# Changing a nanobody against a DUF2533 protein

Our target was a DUF2533 domain-containing protein from Bacillaceae.

Target sequence: MSNVHEAISQHSKKQHNHIQSFLRLEAKRESFIEEAIQLCVNSLPFDVDKINQVTKQMNHLATEGIVPTRKLVTTDMVLEFVKRKYHK

Starting nanobody, numbered sequentially along its chain: EVQLVESGGGVVQPGGSLRLSCAASGFTIIFDDMYWYRQAAGIERELIASISDDGTTKYVDSVKGRFTISRDNSENTMYLQMNSLRAEDTGLYYCASRLTLGFRPSGAIDYWGQGTLVTVSS

All the structures and binding effects here were computed rather than measured, and they could be mistaken.

## 1. F103R

We began in the binder's CDR3 with F103R, which made predicted binding stronger. The phenylalanine had rested against the target's E30 and I33. Arginine kept both contacts and added a salt bridge to E30, while the binder's D110 settled against target R84. Arginine probably suited this spot because it offered a hydrocarbon stem to the isoleucine and a positive tip to the glutamate. This variant became the running best.

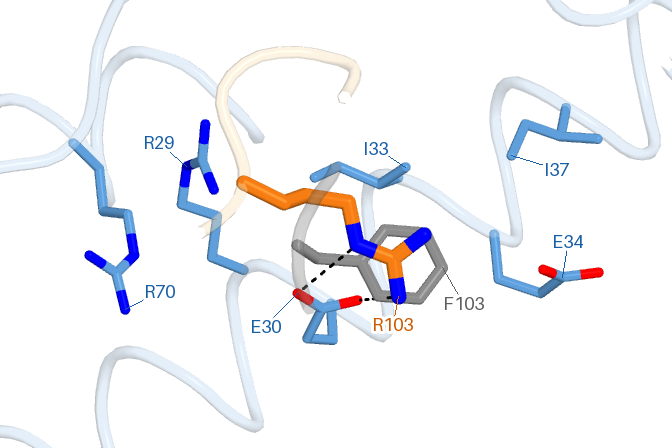
F103R, with the old side chain in gray, the new one in orange, and target residues including E30 and I33 in blue. Dashes in these pictures mark polar contacts in a single prediction; only those that persist from model to model count as bonds in the text.

## 2. G102F

Next door, after G102F, modelled binding deteriorated. The glycine backbone had made a hydrogen bond to target R29. Phenylalanine traded that for contact with the target's I33, I37 and F81, and the binder's L101 lost touch with I37. The ring reached a hydrophobic patch, but perhaps its rigid shape displaced its neighbour. We kept glycine.

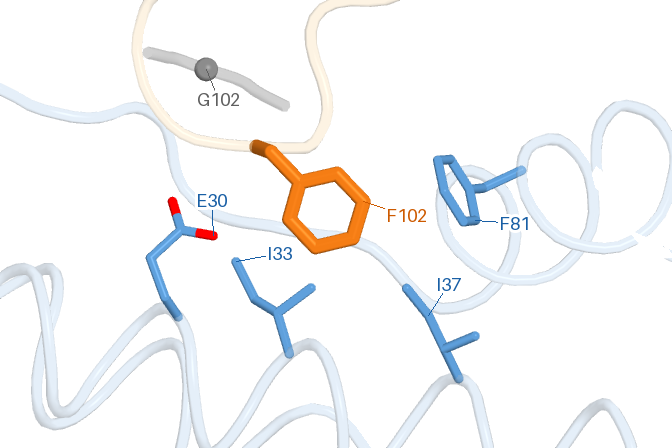
G102F near target I33, I37 and F81, with the old binder laid onto the new pose.

## 3. D33S

In CDR1, D33S rendered the binder far less potent in the prediction. The aspartate had formed a salt bridge with target K71, and with serine there, no reliable bound arrangement emerged. A short, neutral hydroxyl group cannot replace a negative charge, so that pairing likely helped to position the nanobody. D33 stayed.

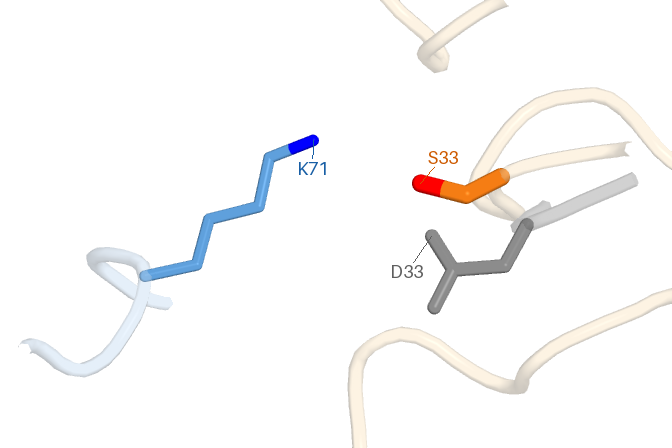
D33S beside target K71.

## 4. G102A

On this prediction, G102A would make binding weaker. Alanine only grazed the target's R29 and I33, and the backbone hydrogen bond to R29 disappeared. The binder's R103 also stopped resting on target E30 and I33 and came near R70, another positive charge. The methyl group seemingly disturbed the loop while burying too little to pay for it, and we left it behind.

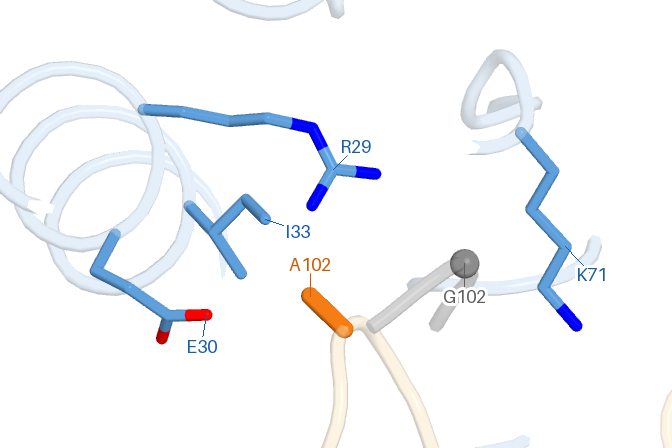
G102A among target R29, E30, I33 and K71.

## 5. L99F and R103P

Together, the CDR3 changes L99F and R103P made predicted binding essentially no different. F99 touched the same target residues as leucine had: E80, F81 and R84. Proline gave up arginine's contacts, including the salt bridge to target E30, and lay against F81 instead. Meanwhile, the binder's F27 and T28 regained their starting contacts with target R84. Gains and losses may have cancelled, and neither change was adopted.

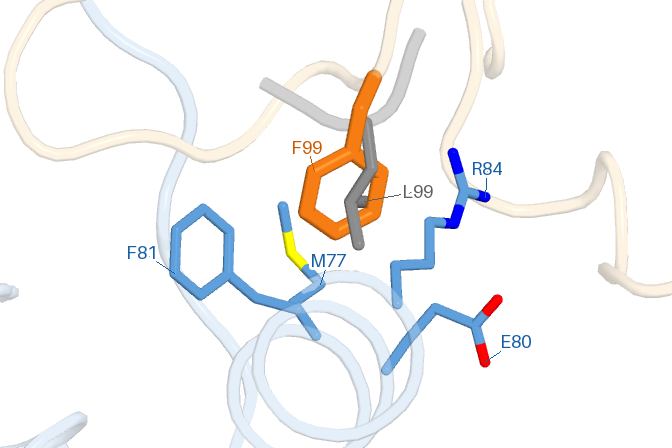
L99F beside target M77, E80, F81 and R84.

## 6. D110L

After D110L, near the end of CDR3, computed binding deteriorated sharply. The aspartate had made salt bridges to the target's R84 and K85, and the leucine variant could not be placed with confidence. Presumably a greasy side chain was a poor partner for those positive charges. We held on to D110.

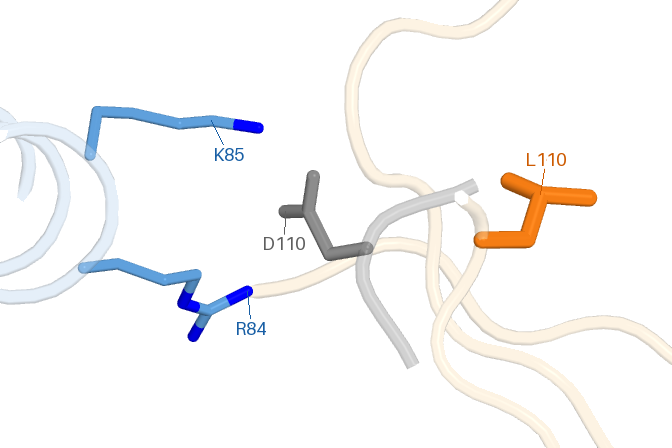
D110L near target R84 and K85, with the variant laid onto the earlier pose.

## 7. D32T and R103T

Combining D32T in CDR1 with R103T in CDR3 was predicted to render the binder much less potent. Threonine removed the charges behind D32's salt bridge to target R84 and R103's to target E30, and no convincing complex remained. The starting design had managed without a charge at 103, which cast suspicion on D32T, but that change was never tested alone. Both were dropped.

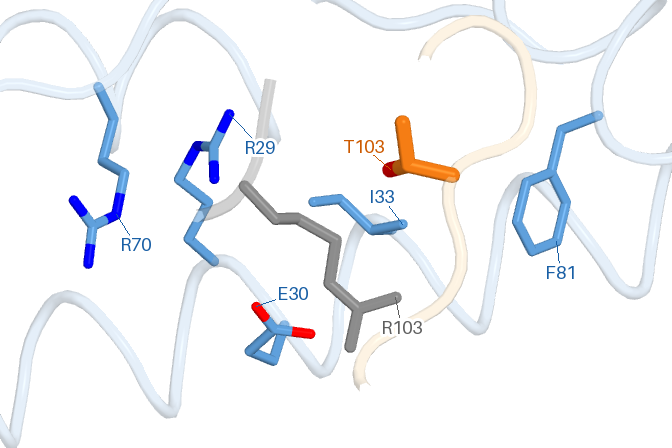
R103T near target E30, I33 and R70, with the variant laid onto the earlier pose.

## 8. R104G

On this prediction, R104G would leave binding about the same. In the running best, this CDR3 arginine only brushed the target's E26 and R70, and glycine still brushed R70. Elsewhere, the binder's D110 lay less closely against target R84. The long side chain apparently contributed little, and the running best stood.

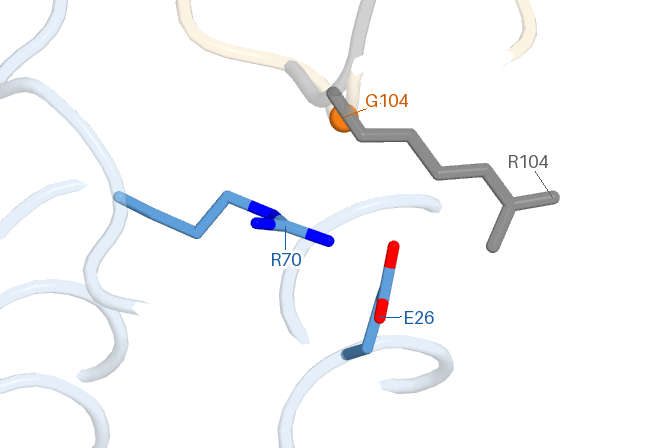
R104G beside target E26 and R70.

## 9. R104T

At the same position, R104T made no real difference to modelled binding. Threonine turned arginine's glancing contacts into hydrogen bonds with the target's E26 and R70. Why was there no gain? Polar groups give up bonds to water when they pair, so the exchange may have been roughly even. We stayed with arginine.

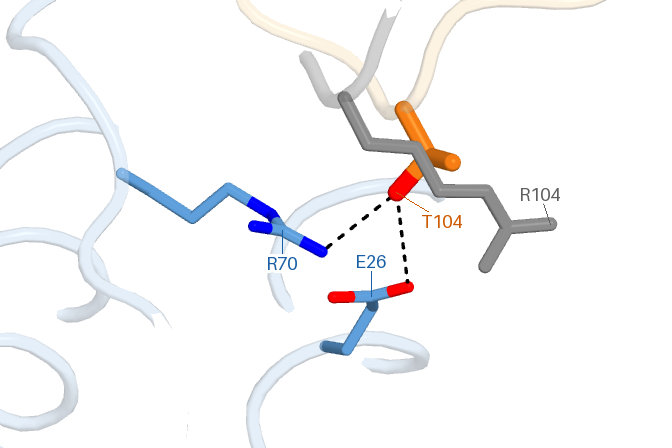
R104T beside target E26 and R70.

## 10. L99H

Predicted binding after L99H deteriorated greatly. Leucine had nestled against E80, F81 and R84 on a target helix, whereas histidine left the binder without a credible placement. Phenylalanine had been tolerated here in variant 5, so the trouble was more likely histidine's polarity than its ring. The change was discarded.

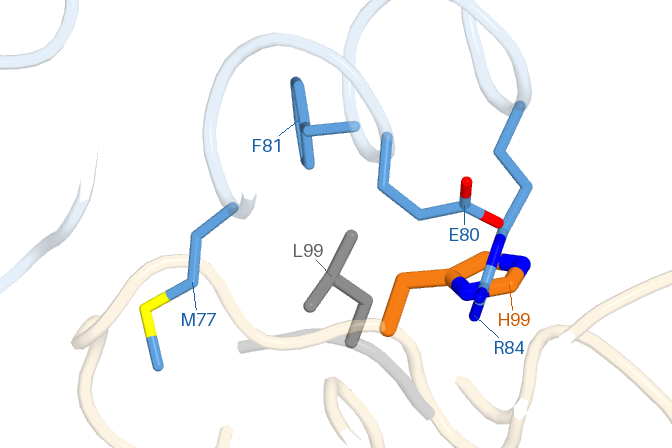
L99H near target M77, E80, F81 and R84, with the variant laid onto the earlier pose.

## 11. R103P

By itself, R103P rendered the binder neither more nor less potent in the calculation. Proline leaned on the target's E26 and E30, giving up the I33 contact and the salt bridge, and the binder's G102 lost its hydrogen bond to target R29. The contacts did not explain why this cost so little, though proline may have compensated by stiffening the loop. R103 remained.

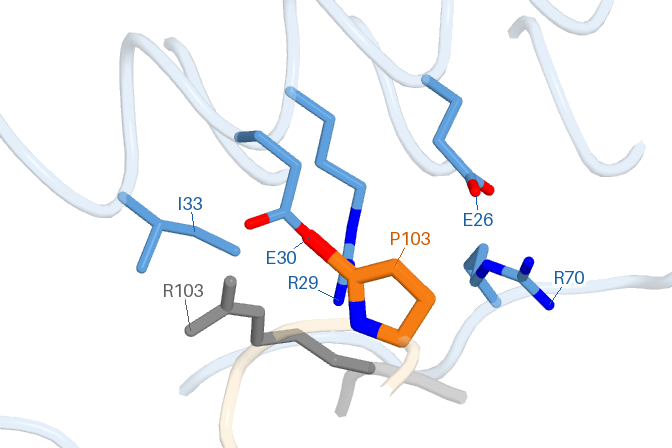
R103P with target E26, R29, E30 and I33.

## 12. G102L

On this prediction, G102L would make binding stronger. In place of glycine's hydrogen bond to target R29, leucine spread across E30, I33, E34, I37 and F81. The pose shifted: the binder's F27 and T28 re-engaged target R84, and L101 reached target V73, although R103 lost its salt bridge and L99 left target E80.

Recall that alanine and phenylalanine had both fared worse than glycine. Leucine plausibly had the reach that alanine lacked and a more adaptable shape than the ring. Our running best now carried F103R and G102L.

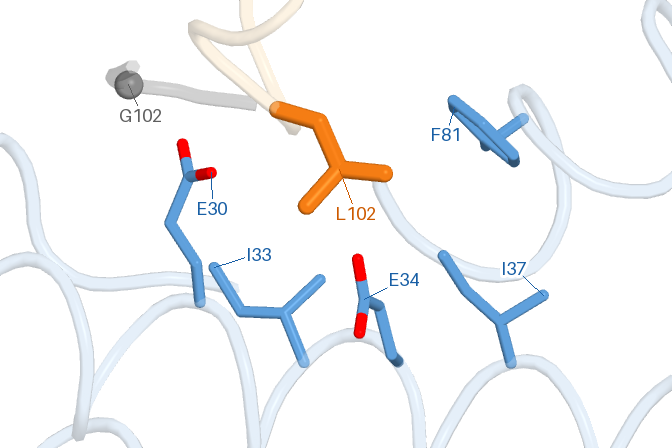
G102L against target E30, I33, E34, I37 and F81, with the old binder laid onto the new pose.

## 13. D54G and L102G

Pairing D54G in CDR2 with the reversal L102G made computed binding weaker. Position 54 had no lasting contact with the target before or after. Glycine at 102 recovered the hydrogen bond to target R29 but surrendered leucine's broad contact, and the pose moved again. Given variant 12, losing leucine was the likelier cause. We took neither change forward.

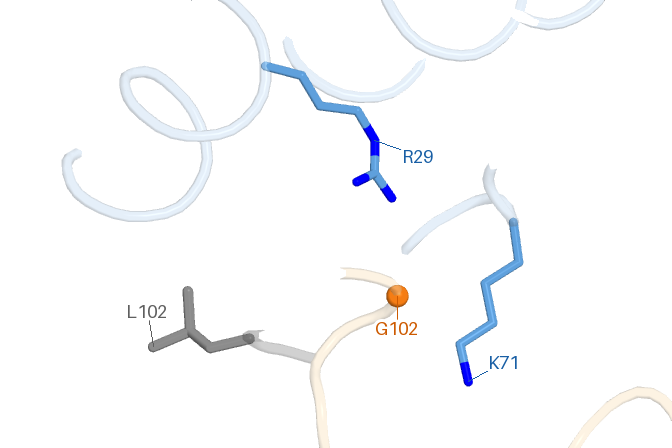
L102G near target R29 and K71, with the old binder laid onto the new pose.

## 14. F27W

Back in CDR1, modelled binding after F27W deteriorated severely. Tryptophan lay against target R84 as phenylalanine had, and the binder's Y111 gained a hydrogen bond to that arginine's backbone. But the binder's T28 lost its own bond to R84, and L102 drew away from target E30 and E34. The larger ring may have nudged the nanobody enough to loosen CDR3. We kept F27.

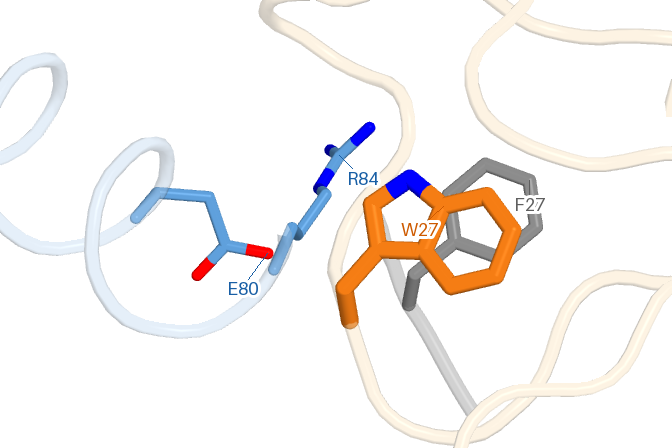
F27W beside target E80 and R84.

## 15. R104T

Tried again, now with L102 present, R104T rendered the binder less potent in the prediction. Both arginine and threonine merely skimmed target E30, so the local contacts explained little. Farther off, the binder's F27 and T28 let go of target R84, which perhaps outweighed a regained D110 salt bridge to R84 and L99's return to target E80. Notice that a previously neutral change had a cost in this new setting. The running best was unchanged.

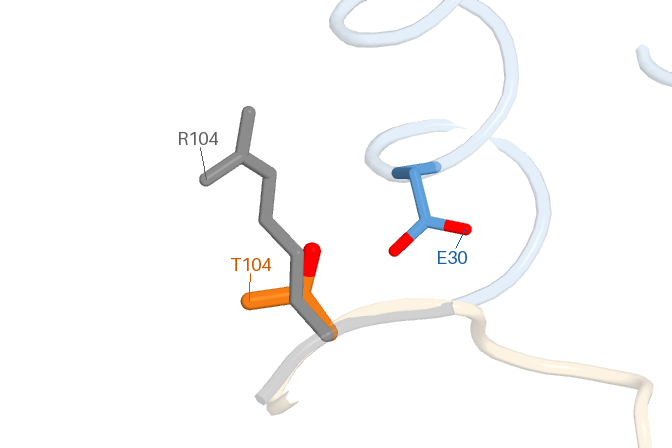
R104T beside target E30.

## 16. F27E

On this prediction, F27E would make binding far weaker. You might have expected glutamate to pair with target R84, yet no trustworthy bound structure appeared. A phenyl ring can lie along an arginine's stem or its flat charged group. Taken with the tryptophan result, this suggested that the site needed a ring of about phenylalanine's size, and F27 stayed.

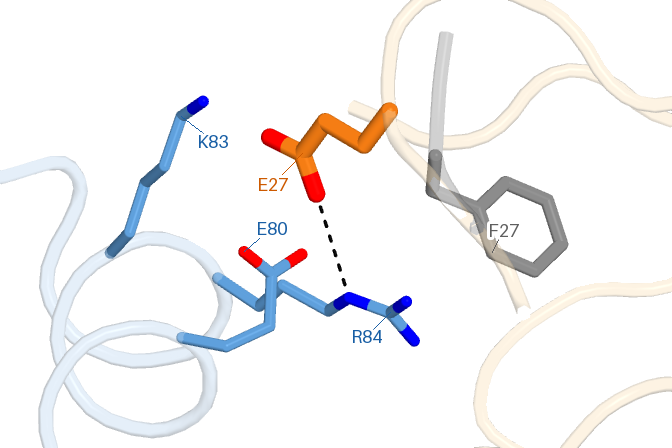
F27E near target E80, K83 and R84.

## 17. L99F and R104T

Together, L99F and R104T made predicted binding stronger. Where leucine had touched the target's F81 and R84, phenylalanine also covered M77 and E80. Where arginine had hardly met target E30, threonine sat against it and formed hydrogen bonds through both backbone and side chain. In exchange, the binder's L101 lost target V78, and L102 lost target E34 and I37.

R104T alone had hurt this same running best, and L99F was never tried alone. The broader ring may have seated the loop so that threonine could bond, but the credit belonged to the pair. Both joined the running best.

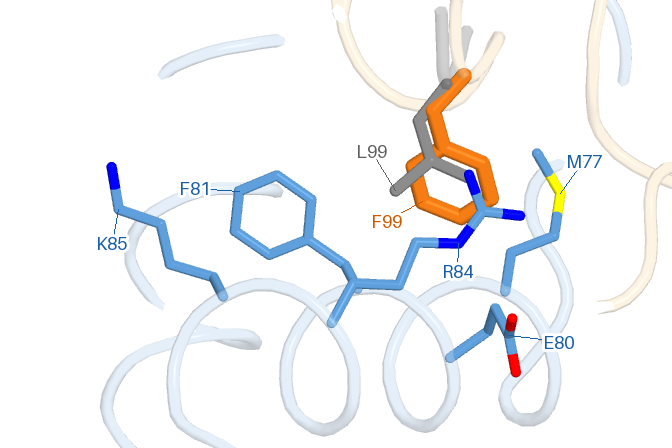
L99F against target M77, E80, F81, R84 and K85.

## 18. L102F

After L102F, computed binding deteriorated steeply. Leucine had touched the target's E30, I33 and F81. Phenylalanine left E30, added I37, V73 and M77, and bonded through its backbone to R29. The binder's R103 even recovered its salt bridge to target E30. However, F99 lost target M77, and L101 lost target I33 and I37. As in variant 2, the ring seemed to take surface from its own neighbours. We retained leucine.

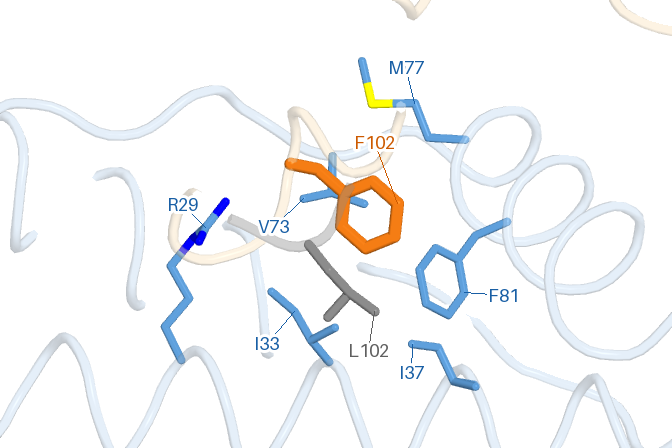
L102F among target R29, I33, I37, V73, M77 and F81, with the old binder laid onto the new pose.

## 19. T100E and L102F

The CDR3 pair T100E and L102F was predicted to render the binder far less potent. Position 100 stayed peripheral, with threonine grazing target M77 and glutamate grazing F81 and K85. F102 kept leucine's partners and added target I37, which the binder's L101 again lost. Hydrogen bonds from T28 to target R84 and from T104's side chain to target E30 also went. L102F alone had already been very costly, so the effect of T100E remained unclear. Neither was kept.

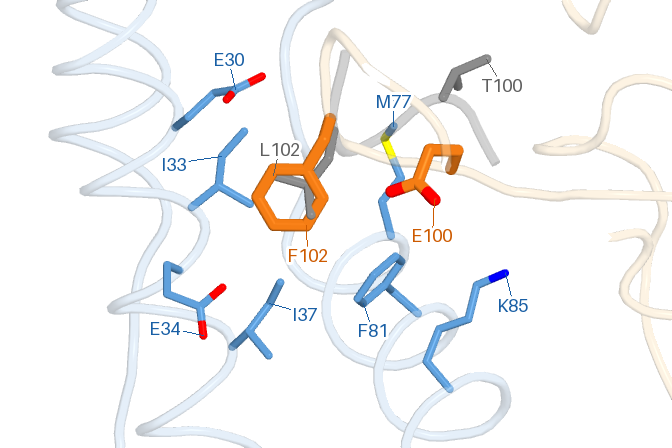
L102F and T100E with target E30, I33, I37, M77, F81 and K85.

## What the predictions favored

The overall best was variant 17, carrying L99F, G102L, F103R and R104T. It was predicted to bind far better than the starting nanobody, with moderate confidence in its modelled interface.

Final sequence: EVQLVESGGGVVQPGGSLRLSCAASGFTIIFDDMYWYRQAAGIERELIASISDDGTTKYVDSVKGRFTISRDNSENTMYLQMNSLRAEDTGLYYCASRFTLLRTPSGAIDYWGQGTLVTVSS

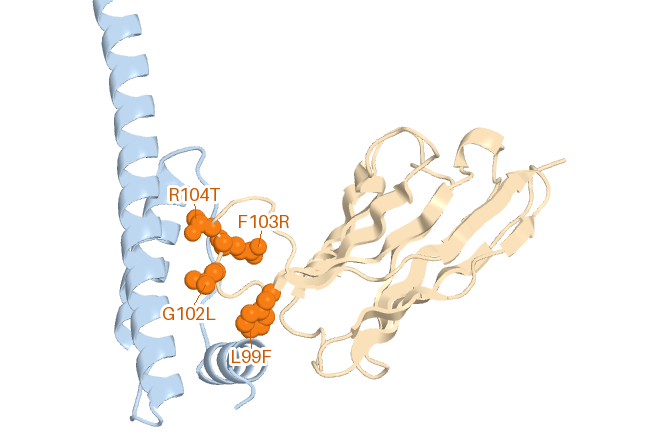
The whole final complex, with the target in pale blue, the binder in pale orange, and side chains that differ from the start as orange spheres.

So what did this target want? The predictions favored a hydrophobic CDR3 core, with F99, L101 and L102 sharing the target's helical surface around I33, I37, M77 and F81. Beside that core, they favored polar partners for target E30: the binder's T104 and the backbone of R103, whose early salt bridge did not survive into the final design.

Target R84 was the other focus, surrounded by the binder's aromatic F27, F99 and Y111, the backbone of T28, and acidic D32. The binder's F31 covered target D76, M77 and E80, while D53 paired with target K71. The predictions also favored keeping the binder's D33 and D110 acidic, although their salt bridges were not evident in the final interface.

The things to avoid in the binder were stripping those acidic charges, histidine at 99, tryptophan or glutamate at 27, and alanine or phenylalanine at 102. Above all, the predictions favored side chains that filled their own part of the surface and left their neighbours room to do the same.